# Substitutions in a minibinder against a muconolactone Delta-isomerase family protein

The starting design is a helical minibinder of 85 residues that rests mainly by its second helix on a muconolactone Delta-isomerase family protein from Flammeovirgaceae. None of these binders has been made or assayed; all structures and binding effects are predictions.

Target sequence: MNYYMVDINLHREQSQNFKELIPKQKSFFHRLMHEGKILDYALSLDKSKIWISFSARSEKEVSDIISKFPLIDFFEVDVHPLAFQNRMNVLIPKVSLN

Starting design: MRRREEIEERLSEPPGRRALRRLFIRIKMSNPDSSDSEIQEIIRRLSRLARNRDFRAMFELLVENRDRFPANSEEFREVYDRFFR

Here is the predicted structure of the unmutated complex.
Amino acid sequence: MNYYMVDINLHREQSQNFKELIPKQKSFFHRLMHEGKILDYALSLDKSKIWISFSARSEKEVSDIISKFPLIDFFEVDVHPLAFQNRMNVLIPKVSLN
Amino acid sequence: MRRREEIEERLSEPPGRRALRRLFIRIKMSNPDSSDSEIQEIIRRLSRLARNRDFRAMFELLVENRDRFPANSEEFREVYDRFFR
Repeated sequence: MNYYMVDINLHREQSQNFKELIPKQKSFFHRLMHEGKILDYALSLDKSKIWISFSARSEKEVSDIISKFPLIDFFEVDVHPLAFQNRMNVLIPKVSLN
Repeated sequence: MRRREEIEERLSEPPGRRALRRLFIRIKMSNPDSSDSEIQEIIRRLSRLARNRDFRAMFELLVENRDRFPANSEEFREVYDRFFR
């Protein structure tokens, strides 16, 4: 099993087509997280960049998955194989700190 | 001409565009920013074409320069098999 950092520049548009694809892309990410292919992802504050940690068997698998993204036409994608990835399991307070 | 029309038809289909995008992603993985400046210029041209969704021009540029990307021969073969079979 190999790890990859995927760096995306998101080219946002005001078009209805772009807006309709956003929820499909989010669903695709969540499915990949459920399958263990995406470990986490983050969106920049200005919403122009996405960083995704992938866990995959090969570079071919990563590029194949990415080529199927609903928003692929709006993404400029770079894939970086990782020598290692150290993670602290961050417990992110959601809406409740009870 | 006839070949050009066949290529455009293949590029209008999702599997054809998908194969082309996969190849470009893999080319960038094989050629980080510190590589040959001539290679980096080809990659910049490809990025502009992809942003403009000019997939025919991307295909032509990639095919014209395939010998510059020997590490990606498998991905070029996948594209070739989809467009010339």

On binder helix 2, Ile25 packs against target Ser63 and Ile66, and Met29 against Tyr4, Glu59, Val79 and Pro81. Around them, binder Arg21, Arg22, Arg26, Lys28 and Arg51 form salt bridges with target Asp73, Asp64, Glu59, Asp78 and Glu76, respectively.

Each step alters the parent sequence, meaning the best design so far. Substitutions are always in the binder.

## Step 1: Ser47Leu/Arg53Pro

Ser47, on helix 3, grazes target Glu76, and the loop residue Arg53 packs against target Asp73. Relative to the parent sequence, Ser47Leu/Arg53Pro makes the predicted interaction much weaker. No reliable pose emerges, and the pair is dropped. Leucine may sit poorly beside a carboxylate, or proline may distort the loop.

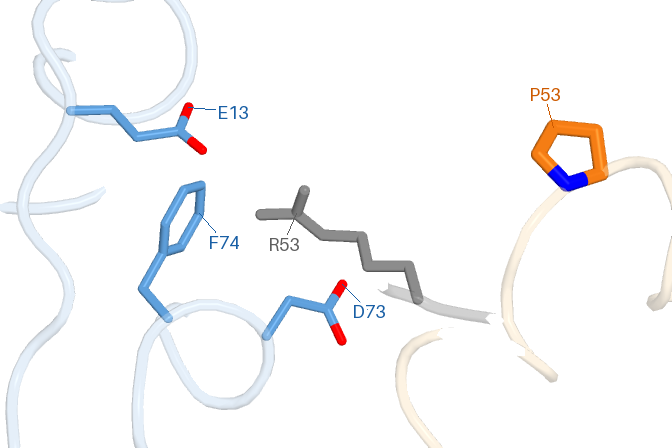
Arg53Pro overlaid on the parent pose near target Glu13, Asp73 and Phe74, with the old side chain gray, the new one orange and target residues blue. Throughout, dashed lines are the polar contacts of just the one model drawn; only those that persist from model to model count as bonds in the text.

## Step 2: Ser47Pro

Ser47, lightly touching target Glu76, now changes alone. What follows for predicted binding is essentially no net effect, so the parent stays. Pro47 packs on Glu76, binder Ile25 reaches target Ser67, and binder Arg51 hydrogen-bonds to target His11, while Arg53 leaves Asp73. Gains and loss may cancel.

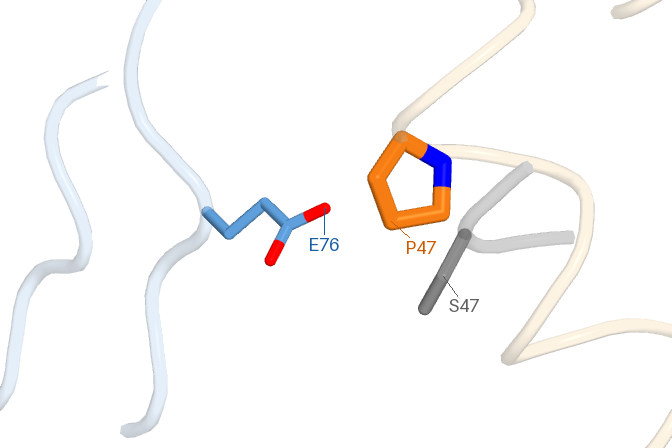
Ser47Pro beside target Glu76.

## Step 3: Arg26His/Arg53Met

Arg26 lies against target Glu59, Lys60 and Ser63, pairing with the glutamate, and Arg53 rests on target Asp73. Predicted binding turns sharply downward. The variant has no dependable placement and is discarded. Removing two positive charges from an acidic surface may be responsible, but neither substitution is isolated.

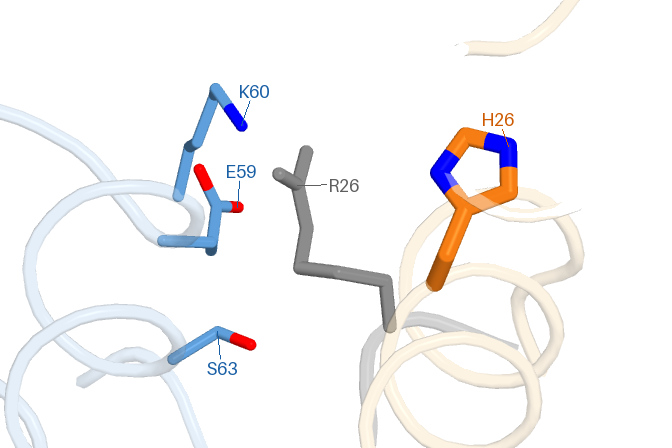
Arg26His with target Glu59, Lys60 and Ser63.

## Step 4: Ile25Val/Arg26Met

Ile25 packs on target Ser63 and Ile66, next to the bridge from Arg26 to target Glu59. The pair presumably makes the binder far inferior to the parent sequence. With no credible pose, it is set aside. Valine is a methylene shorter and may underfill the central contact, although methionine could also contribute.

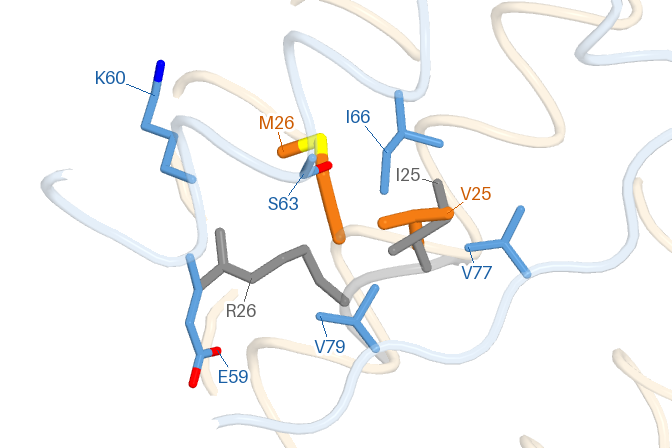
Ile25Val/Arg26Met facing target Glu59, Ser63, Ile66 and Val77.

## Step 5: Arg21Ala/Arg26Ile

Arg21 packs on target Ile72 and bridges to Asp73, while Arg26 contacts target Glu59, Lys60 and Ser63. Computationally, the variant binds far more favorably and becomes the parent sequence.

The pose shifts. Ala21 still meets Ile72, and Ile26 only brushes Ser63. Binder Arg17 takes over the bridge to Asp73, Arg53 stops packing there, and binder Arg22 gains hydrogen bonds to Ser63 and the Lys60 backbone. Shorter side chains may let the helix settle better, though the credit cannot be divided between them.

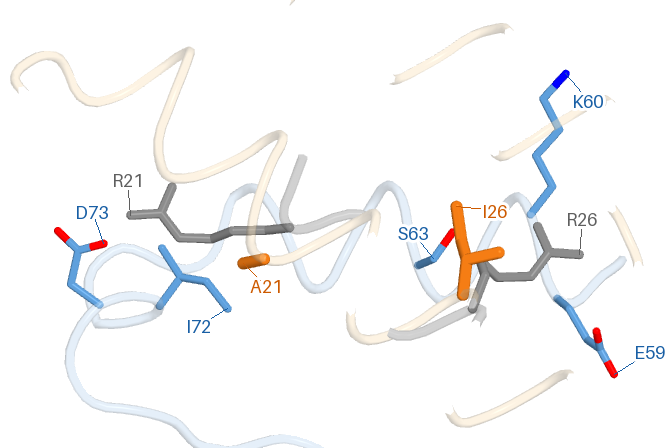
Arg21Ala/Arg26Ile with target Glu59, Lys60, Ser63, Ile72 and Asp73.

## Step 6: Ser47Ile

In the shifted pose, Ser47 hydrogen-bonds to target Glu76. Ser47Ile makes the modelled interaction much weaker than the parent's. No convincing complex forms, and serine stays. A bulky, branched hydrocarbon probably crowds the carboxylate while offering it no polar partner.

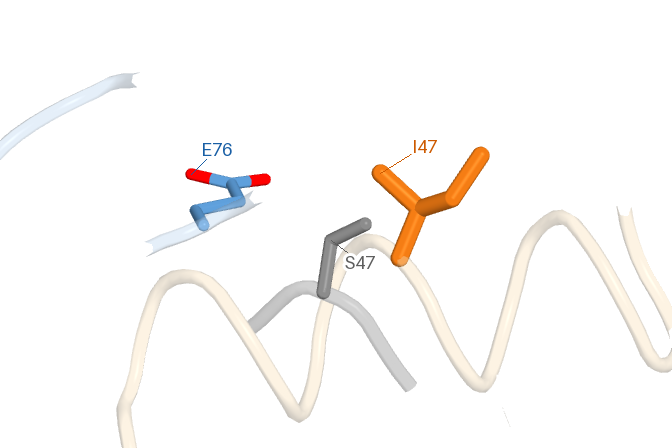
Ser47Ile beside target Glu76.

## Step 7: Ile26Thr/Lys28Tyr/Arg51Ala

Ile26 skims target Ser63. Lys28 bonds to the backbone of target Val77 and pairs with Asp78, while Arg51 packs on target His11 and pairs with Glu76. The predicted consequence is severe impairment. The binder finds no reliable pose, and the set is dropped. Losing both salt bridges to the target's strand is a plausible cause.

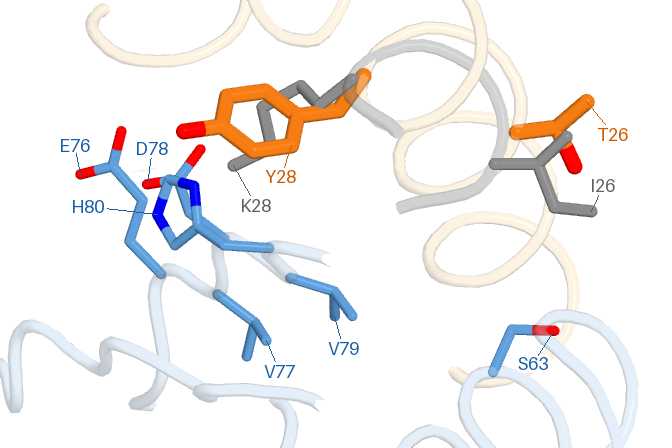
Lys28Tyr and Ile26Thr overlaid on the parent pose near target Ser63, Val77 and Asp78.

## Step 8: Arg18Lys

Arg18, on helix 2, packs against target Ser67. The direction of computed binding is downward, and arginine is retained. Lys18 instead meets target Ile72 and the Pro70 backbone, and binder Arg53 touches target His11. Binder Arg22 loses its hold on Ser63 and the Lys60 backbone. Lysine preserves the charge but seems to favor a different, less useful set of contacts.

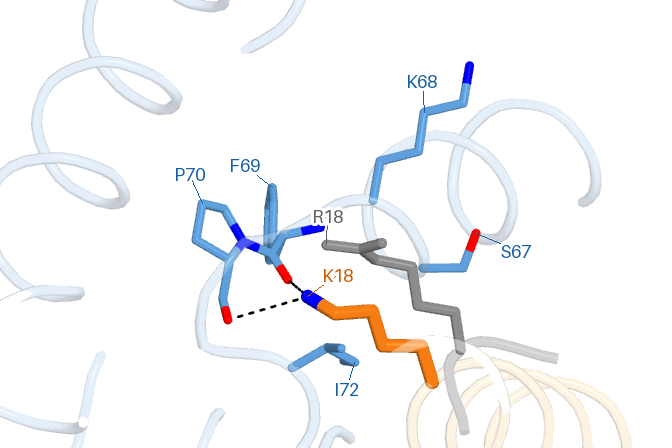
Arg18Lys with target Ser67, Lys68, Pro70 and Ile72.

## Step 9: Arg22Asn/Pro32Arg/Arg53Lys

Arg22 contacts target Lys60, Ser63 and Ser67 and bridges to Asp64. Pro32, in a loop, has no steady partner. Arg53 pairs with target Glu13 and bonds to the Asp73 backbone. Together the substitutions presumably make the binder superior to the parent, and all are carried forward.

Asn22 hydrogen-bonds to Ser63 and Asp64. Arg32 bridges to target Glu59, bonds to the Val79 backbone and packs on Pro81. Lys53 keeps the Glu13 bridge and packs on Asp73 and Phe74, while binder Glu75 loses a bond to Ser63. The added reach at position 32 is an attractive explanation, but it is never tested alone.

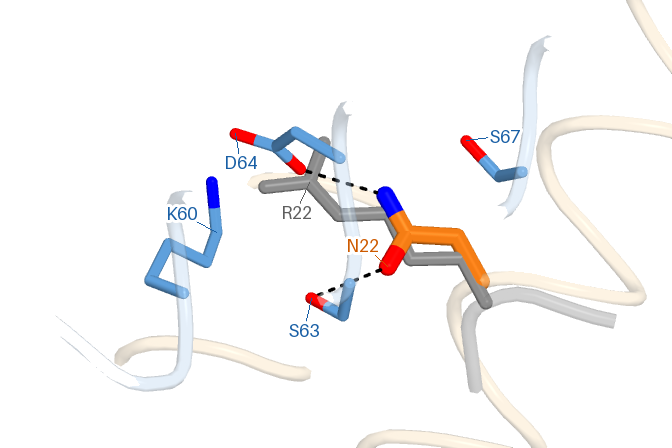
Arg22Asn with target Lys60, Ser63, Asp64 and Ser67.

## Step 10: Asn22His

Asn22 hydrogen-bonds to target Ser63 and Asp64 and packs on Ser67. In the computation, the histidine variant binds comparably to the parent, which is kept. His22 preserves those bonds, suggesting that either polar group serves. Binder Met29 replaces Ile25 against Ser63, and binder Lys53 and Phe55 leave target Asp73.

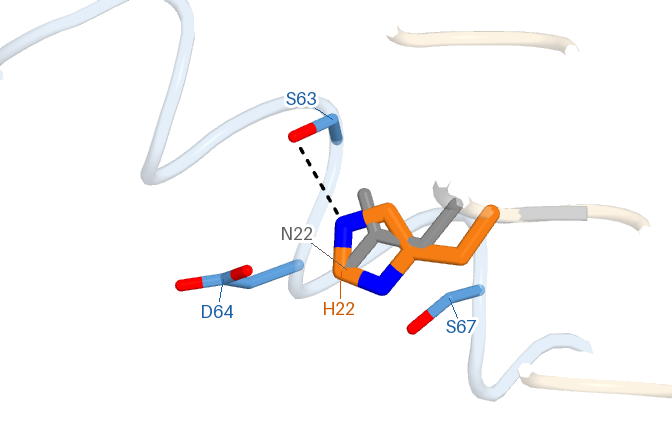
Asn22His with target Ser63, Asp64 and Ser67.

## Step 11: Arg18Gly

Arg18 now lies along target Ser67 and Lys68. Relative to the parent, Arg18Gly makes the predicted interaction far weaker and is not adopted. Gly18 scarcely reaches Ser67. The cost probably combines lost packing with glycine's tendency to loosen a helix.

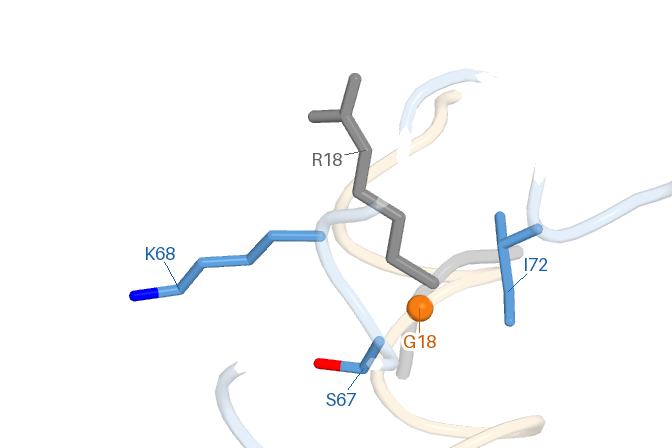
Arg18Gly with target Ser67, Lys68 and Ile72.

## Step 12: Ser47Asp

Ser47 makes only glancing contact with target Glu76. Changing it to aspartate impairs modelled binding, so serine remains. Asp47 packs against Glu76, bringing like charges together, and their repulsion is the likely cause. Binder Ala21 and Ile26 gain packing on target Ser67 and Ser63, respectively, while Asn22 leaves Ser67.

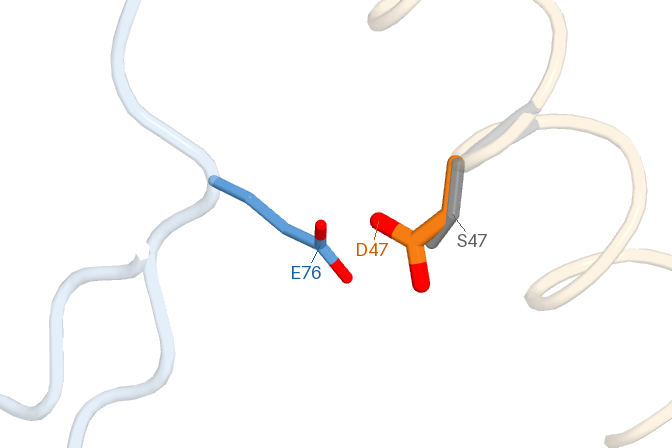
Ser47Asp beside target Glu76.

## Step 13: Ile26Asp/Ser47Tyr/Lys53Tyr

Ile26 and Ser47 lightly touch target Ser63 and Glu76, respectively. Lys53 bridges to target Glu13 and packs on Asp73 and Phe74. Predicted binding moves steeply downward, with no trustworthy pose, and the parent stands. An acid near target Glu59, a large ring beside Glu76 and the lost bridge could each contribute.

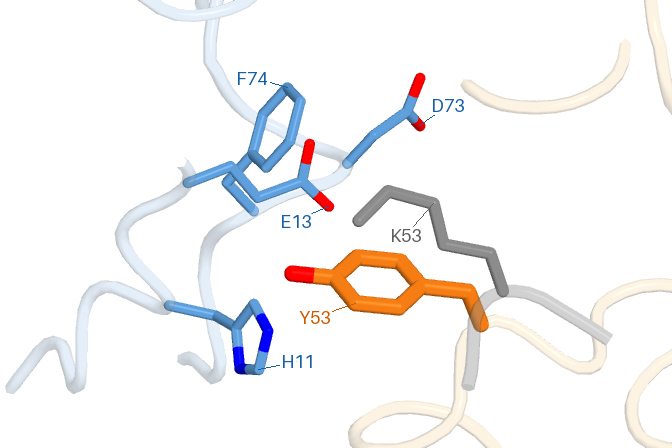
Lys53Tyr with target His11, Glu13, Asp73 and Phe74.

## Step 14: Arg18Glu/Asn22Ser/Arg51Gln

Arg18 packs on target Ser67 and Lys68, Asn22 bonds to target Ser63 and Asp64, and Arg51 touches target His11 and pairs with Glu76. These substitutions presumably leave the binder on par with the parent, and they are not carried forward.

Glu18 retains the packing, Ser22 keeps the hydrogen bonds, and Gln51 hydrogen-bonds to Glu76. Binder Ala21, Ile26 and Met29 add packing on target Ser67, Glu59 and Pro81, respectively. Preserving these contacts may matter more than positive charge, although opposing effects could be hidden.

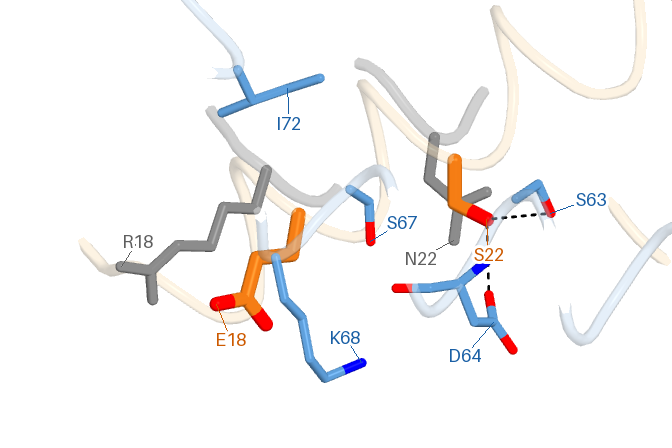
Asn22Ser and Arg18Glu with target Ser63, Asp64, Ser67 and Lys68.

## Step 15: Arg17Gln/Glu75Met

Arg17 bridges to target Asp73, and Glu75, on helix 5, packs against target Lys60. Computationally, the variant binds very unfavorably compared with the parent. It lacks a well-defined pose and is abandoned. Each substitution removes a charge that complements its target neighbor, so either may be costly.

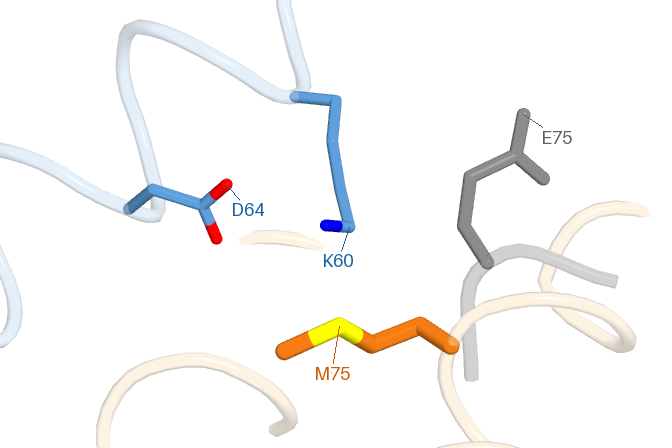
Glu75Met overlaid on the parent pose near target Lys60 and Asp64.

## Step 16: Ile25Trp

Ile25 sits against target Ser63, Ile66 and Val77. Ile25Trp makes the predicted interaction much weaker than the parent's. No reliable complex is found, and isoleucine stays. The indole is probably too large for this spot between the target's helix and strand.

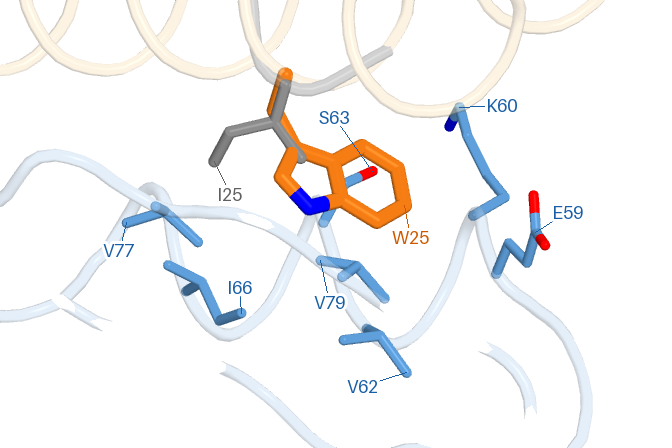
Ile25Trp overlaid on the parent pose near target Ser63, Ile66, Val77 and Val79.

## Step 17: Arg18Glu/Ile25Gln/Val79Glu

Arg18 packs on target Ser67 and Lys68, and Ile25 on target Ser63, Ile66 and Val77. The binder's own Val79, on helix 5, grazes target Lys60. What follows is a large predicted impairment, without a credible pose, and the set is discarded. Since Glu18 was tolerated in step 14, suspicion falls on the polar Gln25 against nonpolar residues, though Glu79 is not excluded.

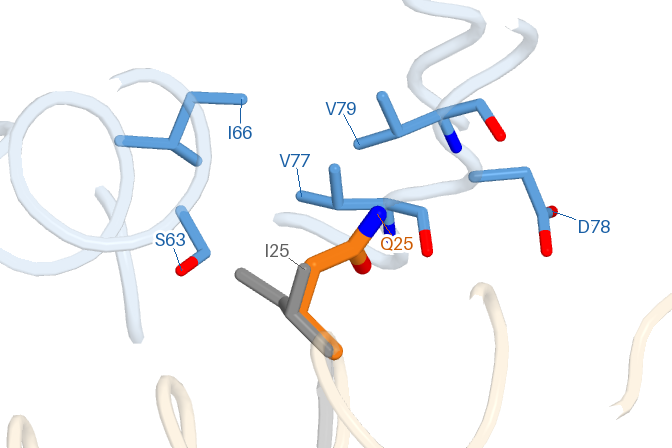
Ile25Gln overlaid on the parent pose near target Ser63, Ile66 and Val77.

## Step 18: Ser47Gln

Ser47 sits just within reach of target Glu76. With glutamine, computed binding moves upward, and the variant becomes the parent sequence. Gln47 packs on Glu76. Packing alone cannot explain the gain, since proline and aspartate also pack there. A flexible, neutral, polar side chain probably suits the carboxylate better.

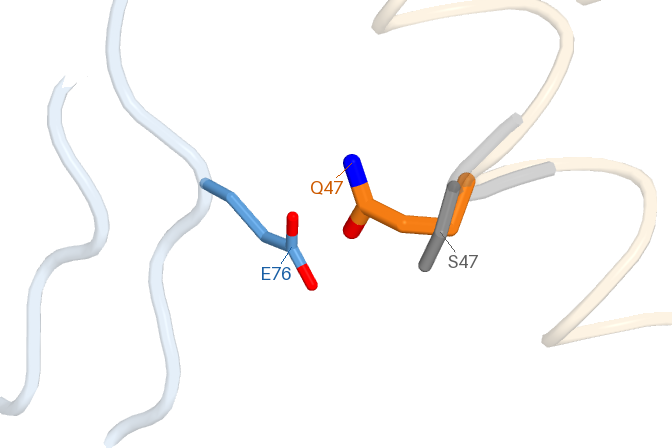
Ser47Gln beside target Glu76.

## The final design

The best design carries Arg21Ala/Arg22Asn/Arg26Ile/Pro32Arg/Ser47Gln/Arg53Lys. It is predicted to bind far better than the starting design, with a confidently modelled interface.

Final sequence: MRRREEIEERLSEPPGRRALANLFIIIKMSNRDSSDSEIQEIIRRLQRLARNKDFRAMFELLVENRDRFPANSEEFREVYDRFFR

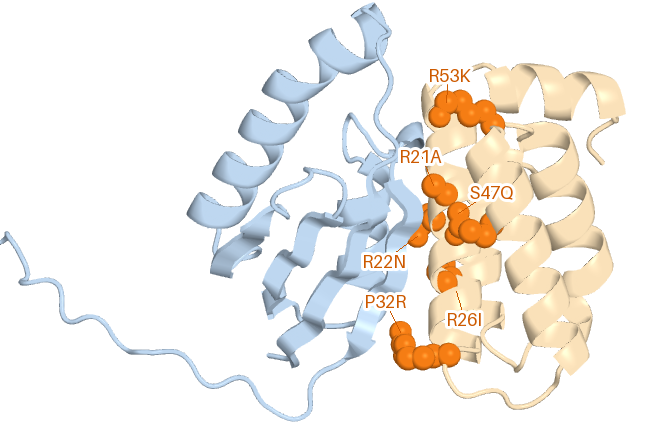
The final complex, with the target pale blue, the binder pale orange and side chains that differ from the start as orange spheres.

## What the target wants from a binder

The predictions favor a helix centered on a medium-sized aliphatic residue, Ile25, against target Ser63, Ile66 and Val77, with binder Met29 on target Glu59 and Val79. Shorter side chains at binder positions 21 and 26, alanine and isoleucine, are favored as a pair. Position 22 suits a polar group that bonds to target Ser63 and Asp64, and position 18 a side chain that lies along target Ser67 and Lys68.

Around this core, the favored design sets binder Arg17, Lys28, Arg51 and Lys53 against target Asp73, Asp78, Glu76 and Glu13, respectively. Binder Arg32 reaches the target's Val79 backbone and Pro81, and binder Glu75 lies against target Lys60. Evidence for these comes only from combined substitutions, and one such combination tolerates glutamine at 51. At position 47, beside target Glu76, glutamine fares best.

The predictions argue against tryptophan at 25, glycine or lysine at 18, and isoleucine or aspartate at 47. Less directly, they discourage a smaller or polar residue at 25 and removing charged partners without replacing their contacts.